Nanobody design against a Streptobacillus felis toxin domain

A leucine on a target helix lies at the center of this site, with lysines and glutamates close by. The target is a bacterial toxin 50 domain-containing protein from Streptobacillus felis, and the binder is a 118-residue nanobody. None of these designs has been made or tested, so all structures and binding effects are predictions.

Target sequence: MRELSKKEVKIKYSKNEFNKLQKLDNKTKIRKIESVDSLESAKKFFLERVRPETINKMENGAITGVGYNGETYTIRDYSKMGDQPVTIDINGNGFSNNKIKFIKK

Starting nanobody: QVQLVESGGGLVQPGGSLRLSCVDSRSTLSITRLNWYRQAPGKERELVAALFVSGSTHYADSVKGRFTISRDNAKNTVYLQMRDLKPEDTAVYYCNLVDTENLRQSPWGQGTQVTVSS

Predicted complex (target, then binder):
Amino acid sequence: MRELSKKEVKIKYSKNEFNKLQKLDNKTKIRKIESVDSLESAKKFFLERVRPETINKMENGAITGVGYNGETYTIRDYSKMGDQPVTIDINGNGFSNNKIKFIKK
Amino acid sequence: QVQLVESGGGLVQPGGSLRLSCVDSRSTLSITRLNWYRQAPGKERELVAALFVSGSTHYADSVKGRFTISRDNAKNTVYLQMRDLKPEDTAVYYCNLVDTENLRQSPWGQGTQVTVSS
Repeated sequence: MRELSKKEVKIKYSKNEFNKLQKLDNKTKIRKIESVDSLESAKKFFLERVRPETINKMENGAITGVGYNGETYTIRDYSKMGDQPVTIDINGNGFSNNKIKFIKK
Repeated sequence: QVQLVESGGGLVQPGGSLRLSCVDSRSTLSITRLNWYRQAPGKERELVAALFVSGSTHYADSVKGRFTISRDNAKNTVYLQMRDLKPEDTAVYYCNLVDTENLRQSPWGQGTQVTVSS
């Protein structure tokens, strides 16, 4: 049966999808996403991939969530970042301290 | 301050339809991730449907093609349209949201009971 095309977010995230992102400074484990609103881009990325019931704010201000494949996403305390890019760290399920930096265009 | 109230549950025969509603007392639905969960007796709460800030959706495999999440920003209401209901859909249904400012999940409400029985 042919299924009609629908707007359905893929909430399982893999190393293959990570590897499609543009490298930052030629580093394999650090990728970038550019947008006009980098903070909103980072929040959207995080919220599309984590199980909401796992979202936790740590004492150091970082926010963590667990993805649908068991990987952990950590968004650093963006309220205190100054000019530095918002960063999401990814660990577990094949990820080992992989990072995405959200860059203003 | 976020207070979500679920309604629209009830007793329905297999194959029937229900539309659940969830009302937010704040005007923030357009900027948050919106979720419907369910919990059957003796089971853990599970995600049923999500509506993302982008407008994209996600559904649990067990409900794909039968359930539709939507929202009406003018009424500050999110809906779960359920069709072709089955006995295994019997559960208390909960909505919640994630506030994009601080990324906090809203507190659980009382939920609304859906019972699918012949």

Numbering runs sequentially along each chain, without an antibody scheme. Initially, binder R33 in CDR1, F52 in CDR2, and V98, T100 and L103 in CDR3 surround that leucine, target L47. Each step mutates the reference, meaning the best binder so far, and mutations carry forward only when the variant replaces it.

Consider F to N at position 52, S to T at 56 and Y to R at 59, which together are predicted to worsen binding. In the reference CDR2, F52 rests against target V9, I11, L47 and E48, S56 meets target V9, and Y59 grazes target E8. The variant cannot be placed reliably, so lost aromatic packing is only a possible cause.

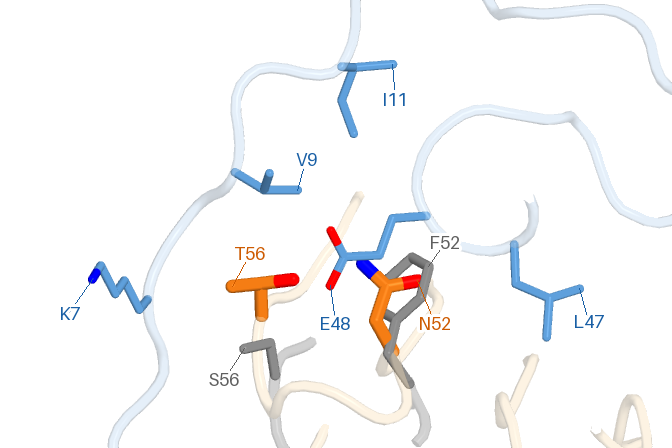
F to N at 52 and S to T at 56 near target K7, V9, I11, L47 and E48, with old side chains gray, new ones orange and target residues blue. The close-ups each come from a single predicted structure, whose polar contacts are dashed; a bond that most other predictions lack is treated as absent in the text.

On the matter of T to I at position 100, predicted binding improves. This CDR3 residue keeps its backbone hydrogen bond to target K43 and extends its packing from target L47 to K43 and K44. Isoleucine probably suits the leucine and the hydrocarbon stems of the lysines. Although binder E101 loses a hydrogen bond to target Y78, the variant becomes the reference.

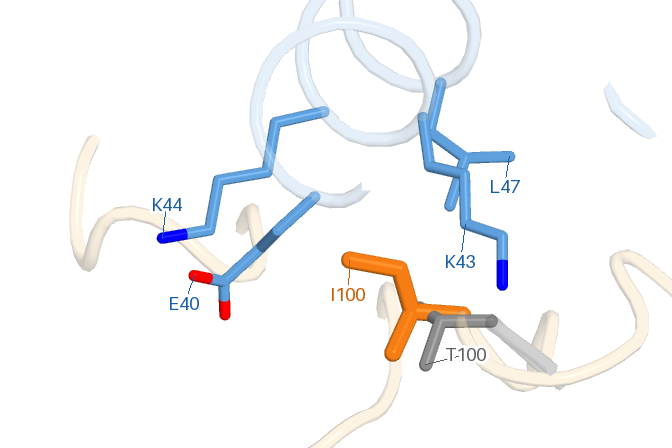
T to I at 100 beside target E40, K43, K44 and L47.

Taken as a set, F to G at position 52, V to A at 53 and T to D at 57 appear to disfavor binding in the model. Glycine gives up the ring's packing against target V9, I11 and E48, and position 57 loses its backbone pairing with target K7 and V9. Position 53 trades contact with target K44 for a backbone hydrogen bond to E48. The binder shifts, plausibly because CDR2 has lost support, and the set is dropped.

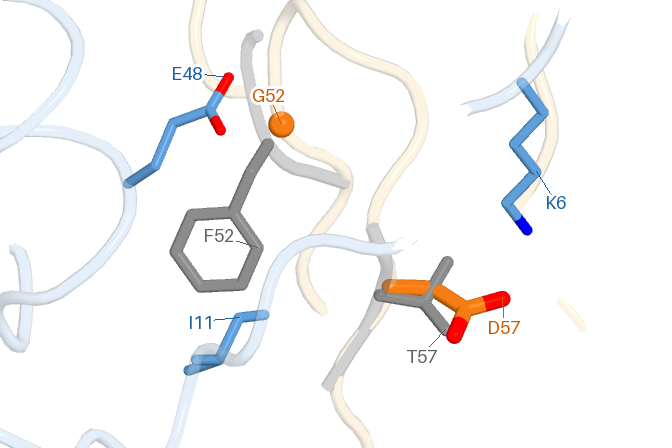
T to D at 57 and F to G at 52 near target K6, I11 and E48, with the old binder laid onto the new pose.

The variant with T to S at position 32 and N to T at 102 is predicted to bind far better and becomes the reference. Position 32 in CDR1 has no lasting target contact either way. In CDR3, T102 gains a backbone hydrogen bond to target K57, while binder Y37 and Q105 lose hydrogen bonds to target E53. These contacts hardly explain so large a gain.

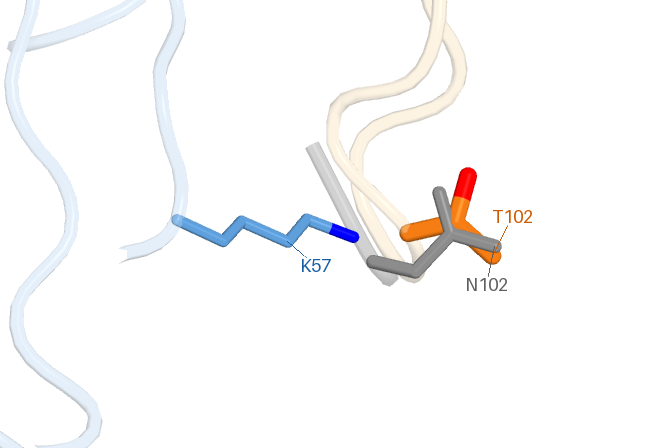
N to T at 102 beside target K57.

The computed effect of R to N at position 33, F to K at 52, V to L at 53 and E to R at 101 is improved target engagement. Previously, binder R33 hydrogen bonds to target Y68 and the backbone of target L47 and V50. Now K52 takes over those bonds, while the shorter N33 keeps the one to L47. Lysine's amino group probably suits the backbone carbonyls at this helix end.

Binder position 53 loses contact with target K44, and position 101 keeps a backbone bond to target K43. The pose shifts, bringing binder N35 and Y37 against target P52 and E53 and undoing the backbone pairing of binder T57. All four mutations carry forward and share the credit.

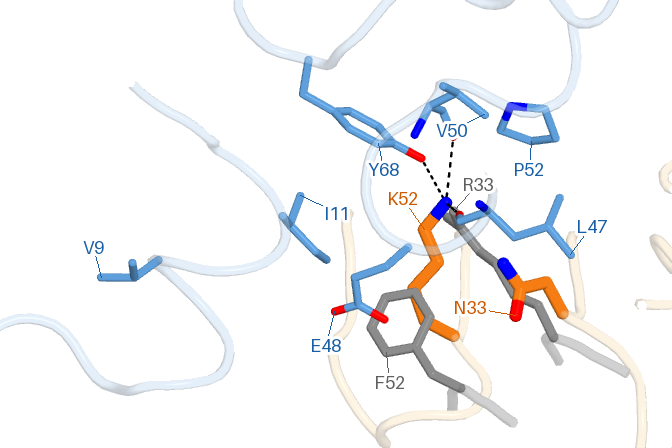
F to K at 52 and R to N at 33 among target V9, I11, L47, E48, V50, P52 and Y68.

Binding after T to I at position 28 is predicted to be on par with the reference. Neither side chain at this CDR1 position holds a contact with the target, and threonine stays.

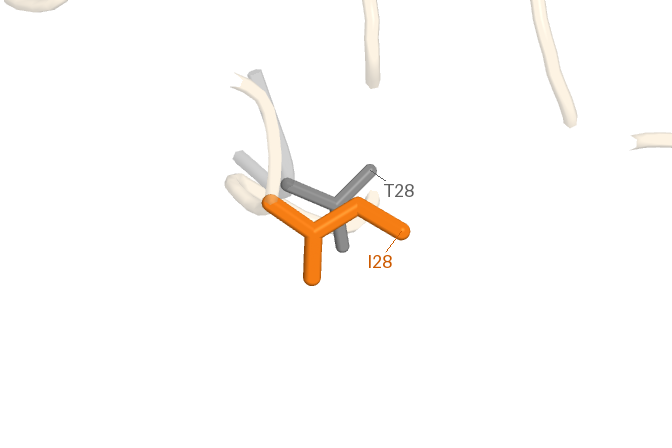
T to I at 28, with no target residue close enough to draw.

Consider L to F at position 29 and I to S at 31, which tend to leave modelled binding alone. Neither CDR1 position engages the target before or after. A salt bridge appears between binder K64 and target E8 without evident benefit, and the reference stands.

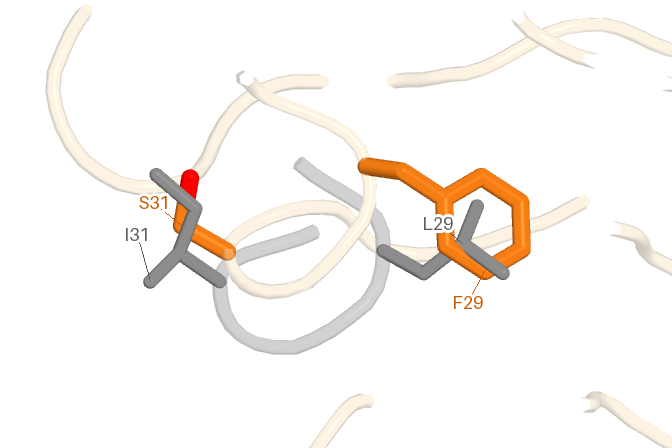
L to F at 29 and I to S at 31, with no target residue in range.

On the matter of D to V at position 99 and L to W at 103, predicted binding suffers badly. Position 99 loses a faint contact with target L47. Binder L103 sits against target K43, L47 and I63, and tryptophan also reaches F46 and I75. However, binder V98 leaves target I55, and the binder's own framework L47 leaves target E53. The large ring may displace its neighbors, though the change at 99 could also disturb CDR3. Neither is kept.

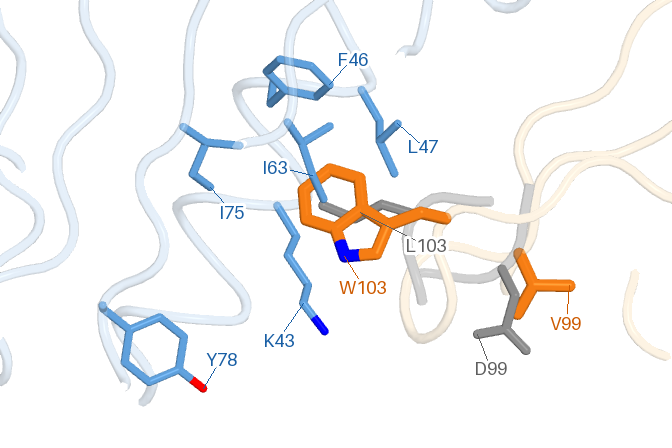
L to W at 103 and D to V at 99 near target K43, F46, L47, I63, I75 and Y78.

Taken together, N to I at position 33, H to I at 58 and I to D at 100 appear to strongly disfavor binding in the model. Binder I33 touches target L47 but cannot make asparagine's hydrogen bond to its backbone. Binder D100 only brushes target K43 and L47, putting a charge where isoleucine packs well. Either loss could outweigh the contact that I58 adds with target I11 alongside Y68. The reference stays.

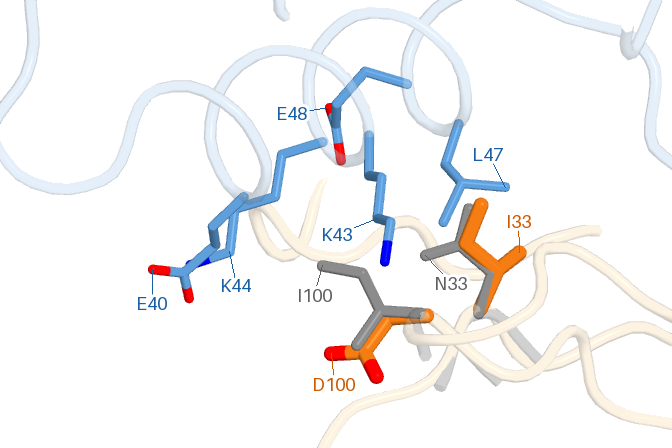
I to D at 100 and N to I at 33 near target E40, K43, K44, L47 and E48.

The variant with K to M at position 52, I to K at 100 and L to I at 103 is expected to bind far worse. Methionine lies against target I11, E48 and Y68 but lacks lysine's hydrogen bonds. Binder K100 forms a salt bridge with target E40 while giving up packing against K43 and K44, and binder I103 adds target F46 and I55. The new contacts apparently do not repay the losses, and the variant is dropped.

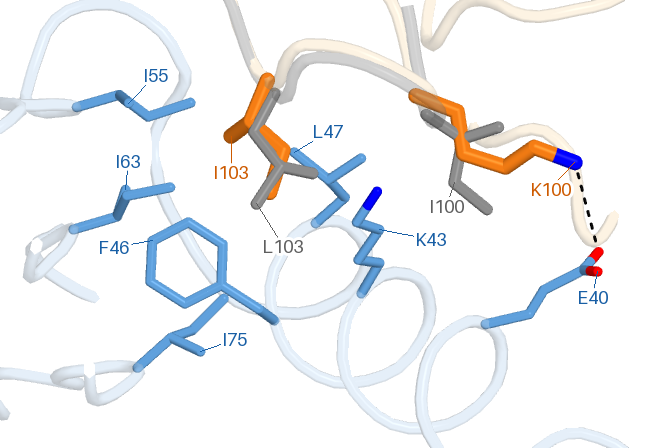
L to I at 103 and I to K at 100 near target E40, K43, F46, L47, I55, I63 and I75.

With L to I at position 29, I to S at 31, I to V at 100 and Q to P at 105, computed target engagement is comparable to the reference, which stays. The CDR1 positions remain out of contact. Valine covers target K43, K44 and L47 as isoleucine does, suggesting that either branched hydrophobic residue serves. Proline removes a hydrogen bond to the backbone of target P52 at no apparent net cost.

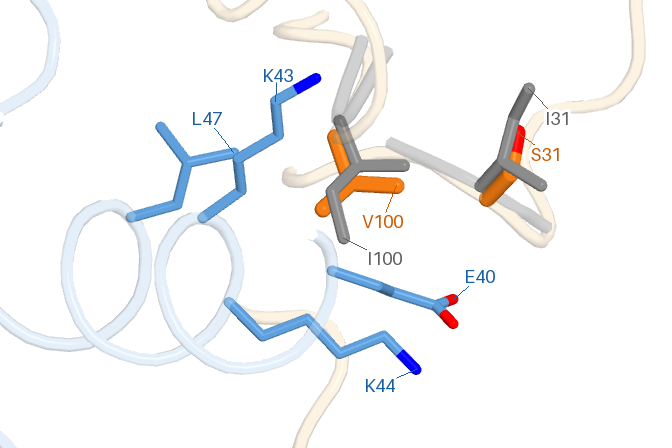
I to V at 100 and I to S at 31, shown with target E40, K43, K44 and L47.

Predicted binding after R to Y at position 101 is on par with the reference. Both residues hydrogen bond to target K43 through their backbone, which probably explains why the side chain matters little. Arginine stays.

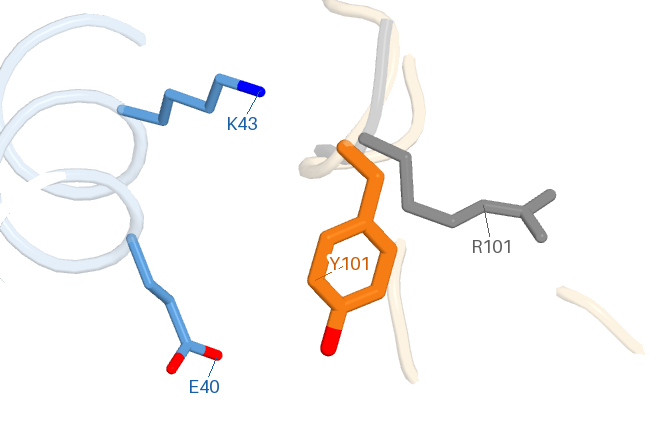
R to Y at 101 beside target E40 and K43.

Consider L to F at position 29 and R to Q at 104, which are predicted to leave binding much the same. Position 29 again makes no steady contact. Glutamine removes a positive charge near target K57, and binder L103 picks up target I75. Easing that likely repulsion brings no clear gain here, and neither mutation is kept.

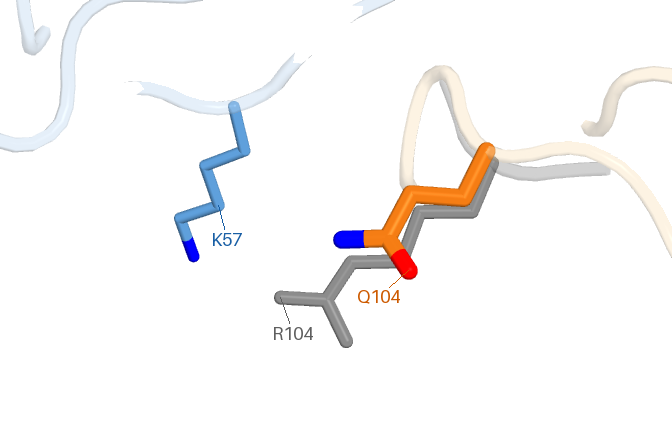
R to Q at 104 beside target K57.

On the matter of S to Y at position 56 and L to F at 103, modelled binding suffers. Tyrosine spreads over target K7, K10, I11 and E48 but loses serine's hydrogen bond to E48. Phenylalanine adds target F46 and I75, while binder V98 loses target I55, as it does with tryptophan at 103. The lost bond or the extra bulk could be responsible, and the reference stands.

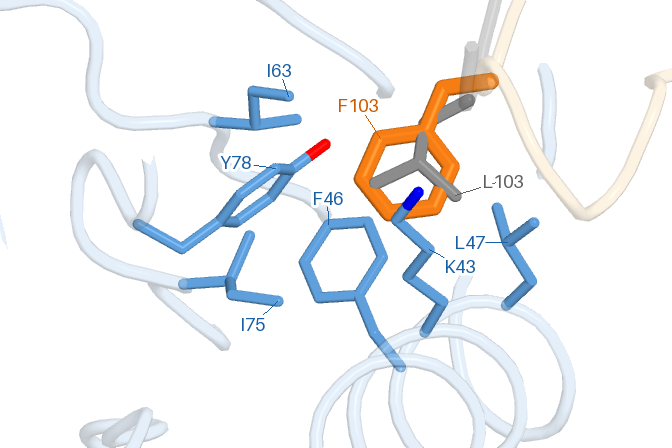
L to F at 103 among target K43, F46, L47, I63, I75 and Y78.

Taken as a group, H to Y at position 58, D to S at 99 and R to Q at 104 appear to favor binding in the model. Tyrosine lies against target Y68 as histidine does, and position 99 still only grazes target L47. Glutamine removes the like charge beside target K57, while binder R101 loses its backbone bond to target K43. Since Q104 brings no gain in its earlier pairing, position 58 or 99 may contribute, but the contacts do not settle it. This variant becomes the reference.

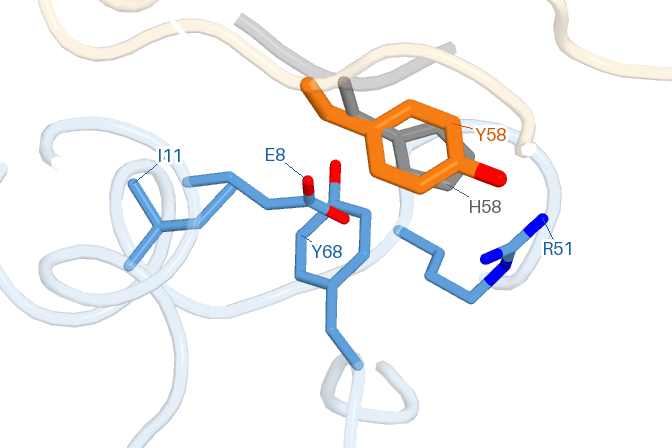
H to Y at 58 near target E8, I11, R51 and Y68.

The variant with G to N at position 55 and Y to W at 59 is predicted to bind about as well. In both versions of CDR2, position 55 only skims target K7 and position 59 has no stable contact. The reference is unchanged.

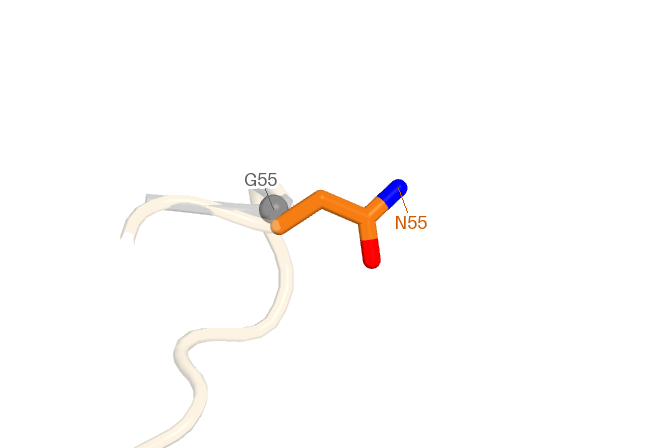
G to N at 55, with no target residue near enough to draw.

The computed effect of K to E at position 52, S to N at 56 and V to I at 98 is greatly reduced target engagement. In the reference, K52 bonds to target L47, V50 and Y68, S56 bonds to target E48, and V98 rests on target L47 and I55. The variant has no dependable pose to compare. Glutamate would plausibly be repelled by the backbone carbonyls and target E48, but its effect is not isolated.

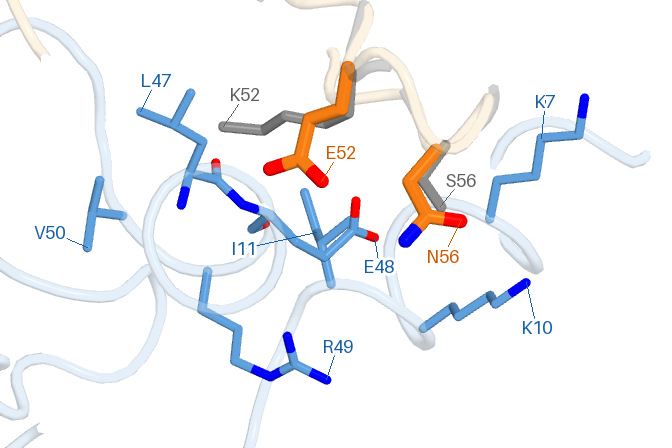
K to E at 52 and S to N at 56, laid onto the earlier pose, near target K7, K10, I11, L47, E48, R49 and V50.

The best design overall is the reference that gains Y58, S99 and Q104, on top of S32, N33, K52, L53, I100, R101 and T102. It is predicted to bind far better than the starting nanobody, with a confidently modelled interface.

Final nanobody: QVQLVESGGGLVQPGGSLRLSCVDSRSTLSISNLNWYRQAPGKERELVAALKLSGSTYYADSVKGRFTISRDNAKNTVYLQMRDLKPEDTAVYYCNLVSIRTLQQSPWGQGTQVTVSS

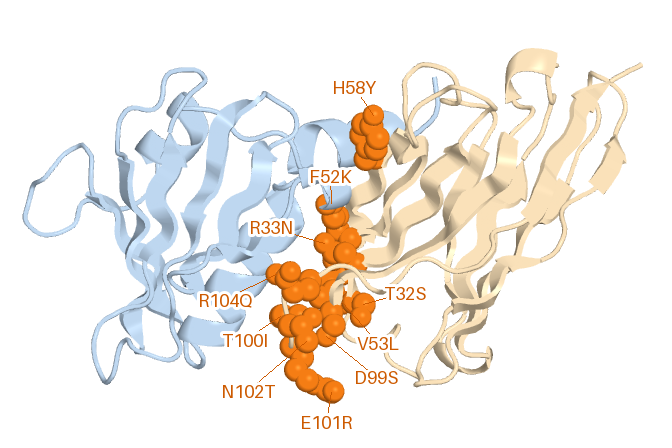
The final complex, with the target pale blue, the binder pale orange and side chains that differ from the start as orange spheres.

The predictions favor a binder that covers target L47 and its neighbors with medium-sized aliphatic side chains from CDR3. That means isoleucine or valine at 100 against target K43 and K44, leucine at 103 toward target I63 and I75, and valine at 98 beside target I55. Next to this patch they favor hydrogen bond donors: binder K52 and N33 for the backbone at the helix end, and S54 and S56 for target E48. Binder Y58 rests on target Y68, and binder N35, Y37 and L47 cover target P52 and E53. The binder pair S32 and T102 is also favored, for unclear reasons.

The changes to avoid, each seen only alongside other mutations, are a charge at binder position 100, an aromatic residue or isoleucine at 103, and loss of the hydrogen bonds made at 33, 52 and 56. The substitutions tried at 28, 29, 31 and 55 make little predicted difference, and a side chain that touches more of the target does not necessarily improve predicted binding.